# Minibinder edits against a Nitriliruptor sigma factor

The target is a sigma factor from Nitriliruptor.

Target sequence: MSRQEDRNDELLIAVGAGDHQALTILYGHVAGIVYANILRALHDGSRADTVTEEAFFEVWRRASRFDPSRTPAVIWILDLAHQLAAEHNRYDDARAAARPQGPGGGPQEPDDGPKEPGDGRRTTSASV

Starting binder: DDGLRKSLEILLKREEELKRRLMEIVEEYRRAREAGDEEAEEEELEALAQSHIDFQNFKRRMRFIKELGRREGHTDEEIDRILRELKAQ

The predicted pose of the binder on its target:
Amino acid sequence: MSRQEDRNDELLIAVGAGDHQALTILYGHVAGIVYANILRALHDGSRADTVTEEAFFEVWRRASRFDPSRTPAVIWILDLAHQLAAEHNRYDDARAAARPQGPGGGPQEPDDGPKEPGDGRRTTSASV
Amino acid sequence: DDGLRKSLEILLKREEELKRRLMEIVEEYRRAREAGDEEAEEEELEALAQSHIDFQNFKRRMRFIKELGRREGHTDEEIDRILRELKAQ
């Protein structure tokens, strides 16, 4: 495994312990990769920016559950970001089907946020 | 508190690095043009394009860290004060 992957694992572990600096460094290392992957999934730069930001807030909330023996940090973060991207697509589809003129800007609150993927499992529980 | 301040310090050091690299790119570009060195000129134009990308990534990173601070209860005034203090060092 690459030394960079080991370093990102250590940073994510430190993020799980509440280390602000580790989150700042980890963001710098991986947010570009996350954005590029999500842009390919959503085909919309503005939505990819939003999902990438949401993913790192979820990283901050859930990193204490990261287990490096099960998956590398980059993959754990990408899985979380793809779950959020999928929820954005389902949310948009549901709003289009129910209300073509739906209320723009449904609340994006962390009140019940996506349930944690304990080991990078996906969740569909983002609510609006 | 100390976590947010240290994160902002990391970002300010990165911004200074990006500004310094931009000035180096501009200087090397001028030298390449004066020498008629088209290969070096093209290399510096590519570096300039990368510098733009790096500044955009930095802006997104700074925005994210500020928003994290706000969600943790810091005000915009506190964040601005920390940044001013760090710049004065």

All structures here are computed rather than measured, so every effect on binding is a prediction.

## 1. E67K

E67K is predicted to improve target engagement relative to the starting design. On the binder's second helix, E67 rests against target F57; after a shift in pose, K67 lies against target E53 and forms a salt bridge with it. A positive charge probably suits this acidic neighbor better. The mutant becomes the running best.

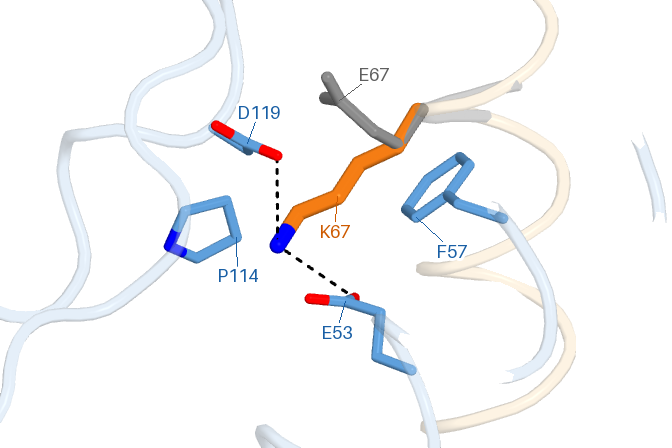
E67K with the old binder laid onto the new pose, showing the old side chain in gray, the new in orange and target residues, including E53 and F57, in blue. Throughout, dashed lines are the polar contacts of just the one model drawn; a bond that most other predictions lack is treated as absent in the text.

## 2. R63N, K67E, E72Q

Predicted binding after R63N, K67E and E72Q is far worse than that of the running best. Binder R63 and K67 both form salt bridges with target E53, while E72 hydrogen-bonds to target H20 and W60. The pose shifts, and none of the replacements holds a steady contact. Lost charge pairing is a plausible cause, though no single edit can be blamed.

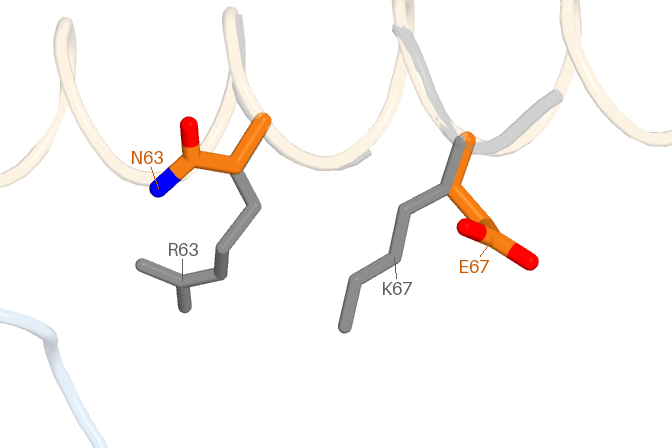
K67E and R63N, with the old binder laid onto the new pose.

## 3. H52K

With H52K in place, the binder is expected to hold the target more tightly. Neither histidine nor lysine at this second-helix position touches the target consistently, so the contacts do not explain the gain. H52K joins E67K in the running best.

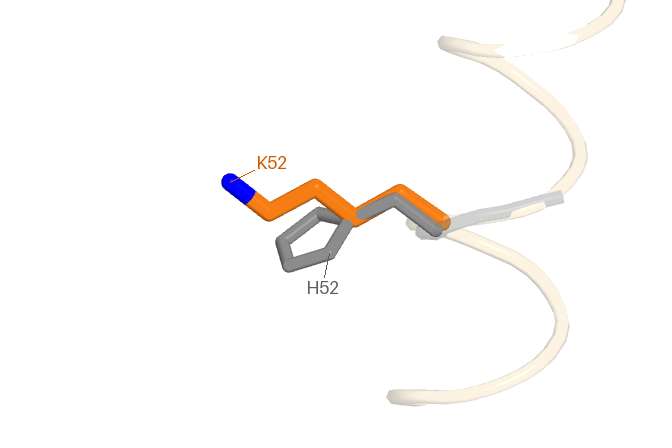
H52K, with no target residue near enough to draw.

## 4. R63Y, F64Y, E72W

The mutant carrying R63Y, F64Y and E72W has far lower predicted affinity than the running best. Before the edits, binder F64 sits among target L23, Y27, F56 and F57, R63 pairs with target E53, and E72 hydrogen-bonds to target H20. The mutant cannot be placed reliably. A hydroxyl in the hydrophobic patch, or bulky rings replacing charged groups, could be responsible.

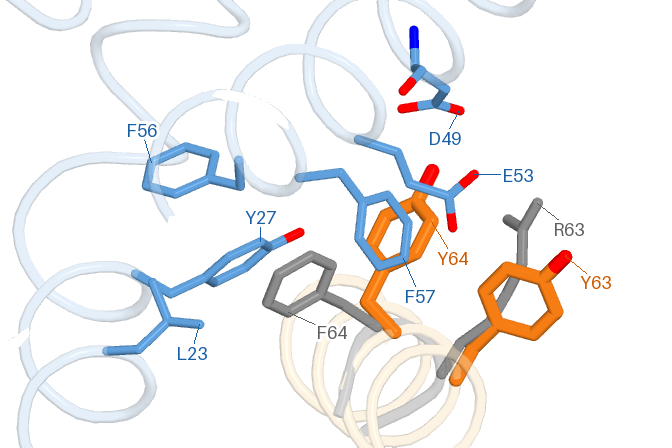
F64Y and R63Y laid onto the earlier pose, with target L23, Y27, E53, F56 and F57.

## 5. L45A, R61Q, E72L

The L45A, R61Q, E72L mutant is predicted to associate less readily than the running best. Binder position 45 has no steady contact either way. Q61 keeps the arginine's hydrogen bond to the target T24 backbone and its contact with Y27, but not its packing against T24 and G28. L72 trades the hydrogen bond to target H20 for packing alone, on H20 and W60. Binder I10 also loses target T24, and binder L68 loses H20, so the cost may be shared.

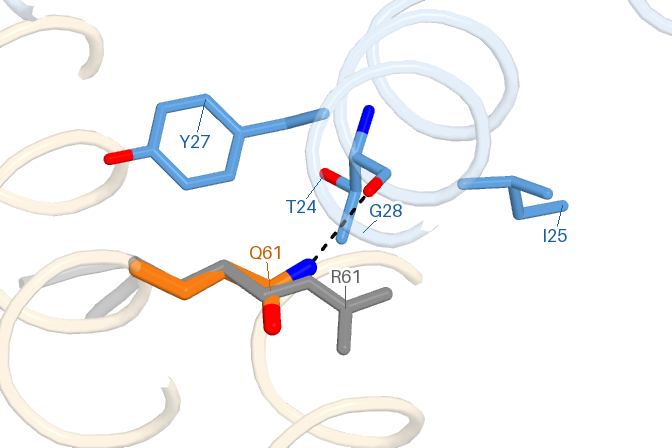
R61Q beside target T24, I25, Y27 and G28.

## 6. R71N

R71N leaves predicted target engagement comparable to that of the running best. Binder R71 leans on target F57, whereas the shorter asparagine only grazes it. This suggests that the contact contributes little. The edit is not carried forward.

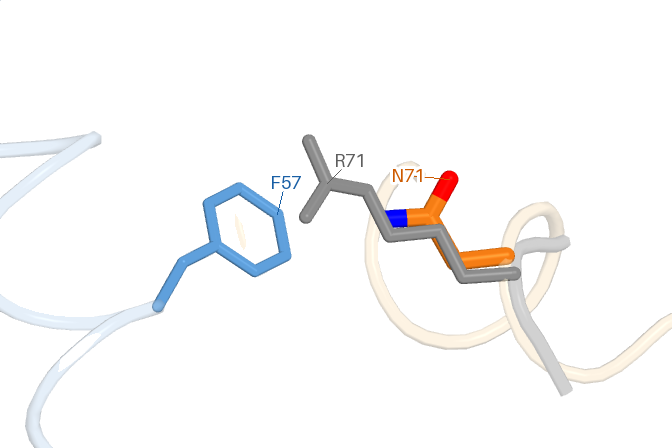
R71N beside target F57.

## 7. L11K

Modeled binding after L11K is far worse than that of the running best. L11, on the binder's first helix, packs against target T24, and the mutant has no dependable pose. Lysine may be costly here because its charge would be partly shielded from water without an acidic partner.

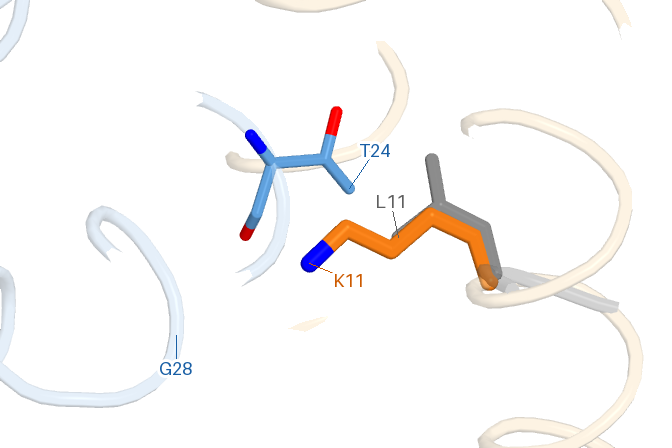
L11K laid onto the earlier pose, with target T24 and G28.

## 8. E72K

Once E72K is introduced, the binder is predicted to bind much more loosely. Lysine still touches target H20 but lacks the glutamate's hydrogen bond to it. The pose shifts, bringing binder R60 against target Y35. A carboxylate can accept a hydrogen bond from histidine and a charged amine cannot, which may explain the loss.

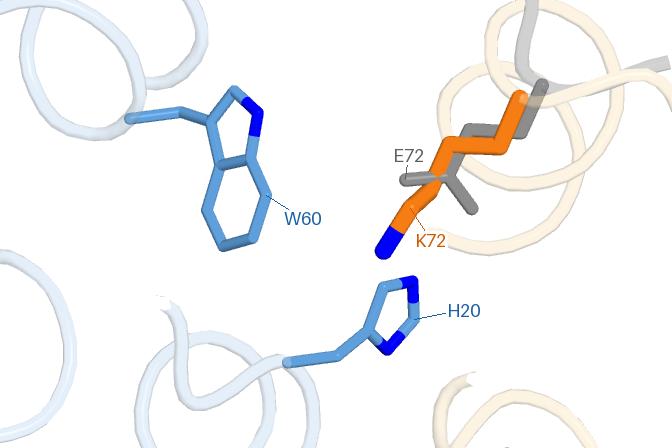
E72K with target H20 and W60, the old binder laid onto the new pose.

## 9. K67F

With K67F on the binder, computed affinity falls far below that of the running best. K67 lies along target E53 and F57 and forms a salt bridge with E53. No reliable pose emerges for the mutant. As with glutamate earlier, the lack of a positive charge to pair with E53 is the likely problem.

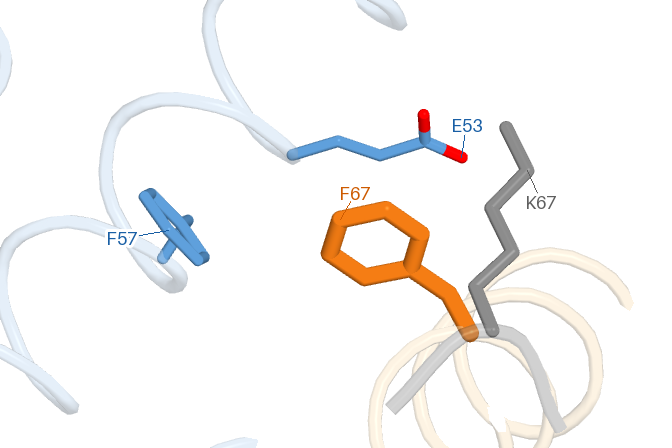
K67F beside target E53 and F57.

## 10. E72I

The E72I mutant is expected to associate far less readily than the running best. Isoleucine contacts target H20 and W60 but cannot replace the hydrogen bond to H20. Binder R60, L68 and R71 gain packing with target Y35, L23 and W60, respectively. Meanwhile, binder S7 loses its bond to the H20 backbone, and I10 loses target Q21 and T24. The added packing apparently cannot offset these losses.

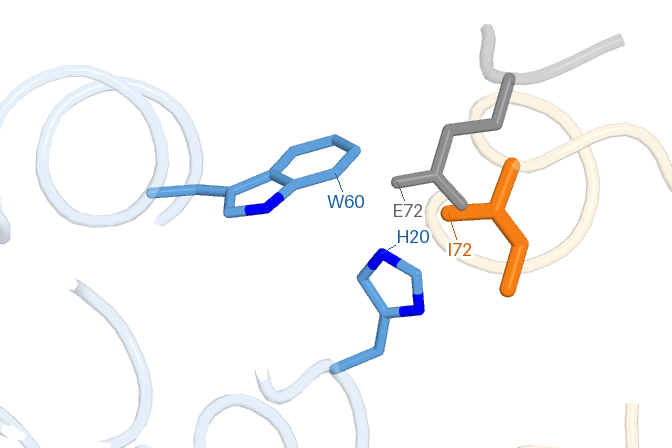
E72I beside target H20 and W60.

## 11. K6S, R60H, R61Q

Together, K6S, R60H and R61Q improve predicted target engagement over the running best. S6 keeps the lysine's contact with target Q21. H60 gives up a salt bridge with target D49 and only brushes D49 and Y27. Q61 retains the bond to the target T24 backbone and the Y27 contact, but sheds packing on T24 and G28. Binder K67 and L68 lose target F57 and H20, respectively. These losses do not explain the gain, and no edit is isolated. All three enter the running best.

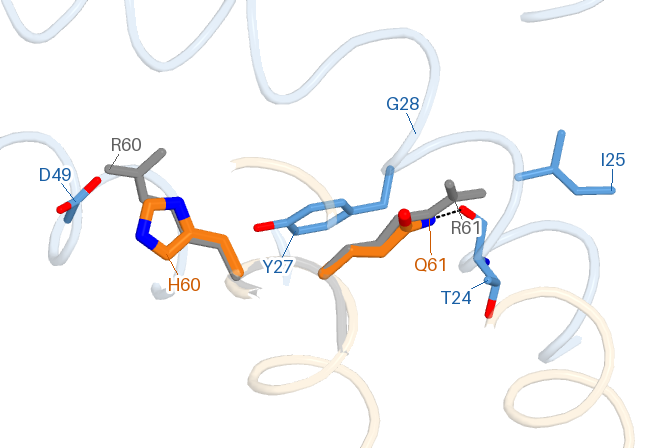
R61Q and R60H with target T24, I25, Y27, G28 and D49.

## 12. I10T, Q61V, F64I

Predicted binding after I10T, Q61V and F64I is far worse than that of the running best. Beforehand, binder I10 covers target Q21, T24 and I25, Q61 bonds to the T24 backbone, and F64 fills the hydrophobic patch. The mutant's placement is uncertain. Threonine offers less nonpolar surface, valine has no side-chain hydrogen bond donor and isoleucine has no ring; any of these could matter.

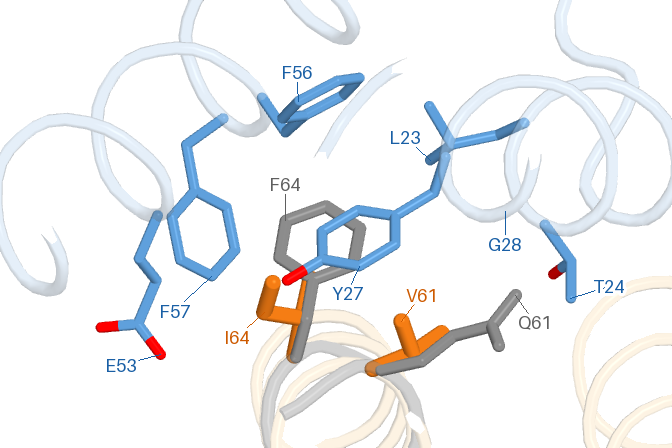
F64I and Q61V laid onto the earlier pose, with target L23, T24, Y27, F56 and F57.

## 13. S7D

With S7D in place, the binder is modeled as binding far more loosely. S7 hydrogen-bonds to the target H20 backbone and to T24, against which it also packs. Aspartate still bonds to both residues, but no longer to the H20 backbone, and its packing moves to H20. Binder L68 regains H20, while I10 loses target I25. The site may need a small hydroxyl, which can donate a hydrogen bond as a carboxylate cannot.

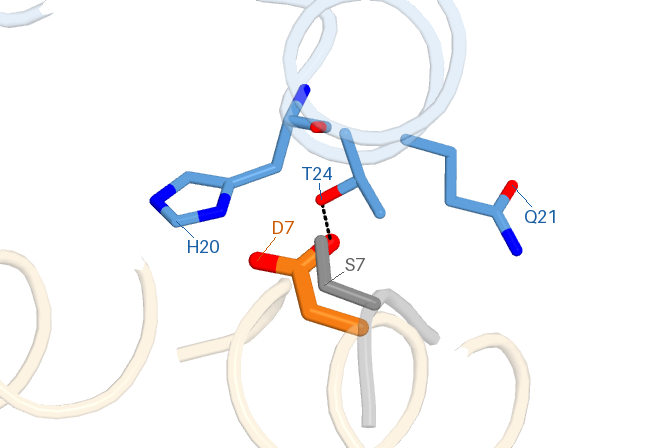
S7D beside target H20, Q21 and T24.

## 14. S6K, E43I, F64D

For the S6K, E43I, F64D mutant, predicted affinity drops sharply relative to the running best. The binder takes a different pose, in which position 6 leaves target Q21 and position 64 leaves the hydrophobic patch. Position 43 has no steady contact before or after. The cost of burying aspartate is a likely cause, although the edits are not separated.

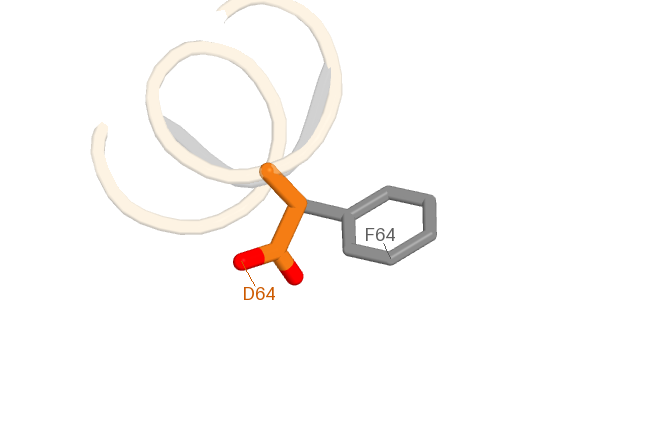
F64D, with the old binder laid onto the new pose.

## 15. L11N, F64K, R71K

The L11N, F64K, R71K mutant is predicted to associate much less readily than the running best. The pose changes, and the replacements lose the contacts of L11 with target T24, F64 with the hydrophobic patch and R71 with target F57. Since position 71 tolerates asparagine, the two lost hydrophobic side chains are the stronger suspects.

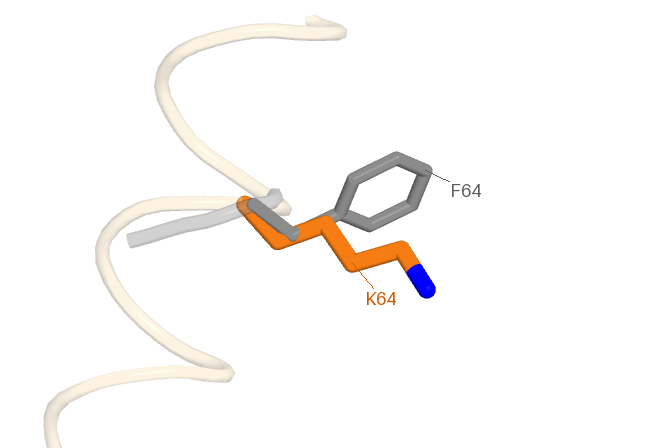
F64K, with the old binder laid onto the new pose.

## 16. F64M

F64M greatly reduces predicted target engagement relative to the running best. F64 nestles among target L23, Y27, F56 and F57, whereas the methionine mutant yields no trustworthy pose. Methionine is nonpolar too, so hydrophobicity alone seems insufficient. This largely aromatic patch probably favors a flat, rigid ring.

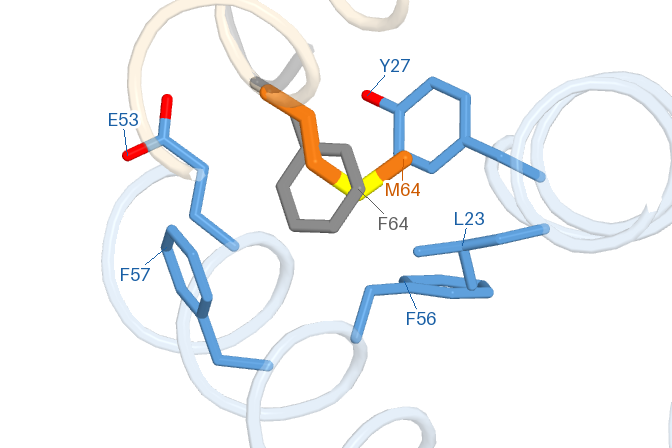
F64M with target L23, Y27, E53, F56 and F57.

## 17. I65G

Computed binding after I65G is worse than that of the running best. Binder I65 rests on target T24, and glycine makes no lasting contact. The lost packing could account for this, as could glycine's tendency to destabilize helices. I65 stays.

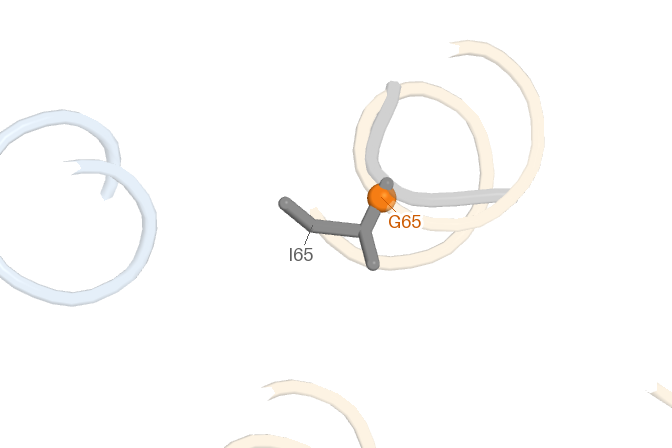
I65G, with the old binder laid onto the new pose.

## The best design

The overall best is mutant 11, which carries K6S, H52K, R60H, R61Q and E67K. It is predicted to bind far better than the starting design, and its interface is modeled with confidence.

Final binder: DDGLRSSLEILLKREEELKRRLMEIVEEYRRAREAGDEEAEEEELEALAQSKIDFQNFKHQMRFIKKLGRREGHTDEEIDRILRELKAQ

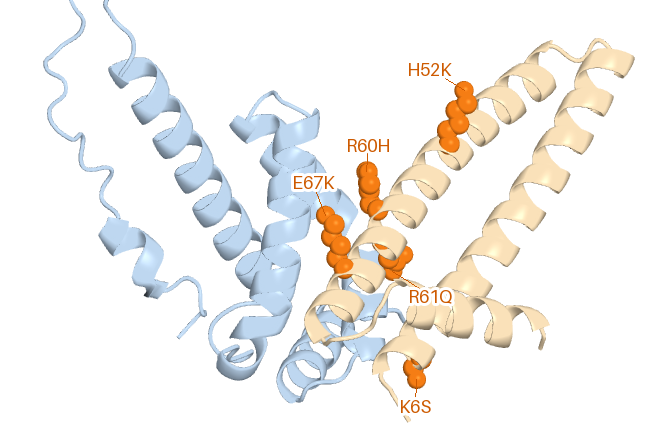
The whole final complex, with the target in pale blue, the binder in pale orange and the side chains that differ from the start as orange spheres.

## What this target wants from a binder

The predictions favor phenylalanine at binder position 64, set among target L23, Y27, F56 and F57, with L68 alongside on target F57 and W60. Around target T24, they favor nonpolar side chains at binder positions 11 and 65, a small hydroxyl at 7, and probably isoleucine at 10 and a hydrogen bond donor such as glutamine at 61.

Among charged residues, they favor lysine at 67 facing target E53, which binder R63 also reaches, and glutamate at 72 for target H20 and W60. Position 71 tolerates asparagine, and the salt bridge from position 60 appears dispensable. Lysine at 52 helps for reasons the contacts do not show.

The predictions argue against replacing F64, putting lysine at 11, aspartate at 7 or glycine at 65, reversing the charge at 67 or 72, and trading the polar contacts of those two positions for hydrophobic bulk.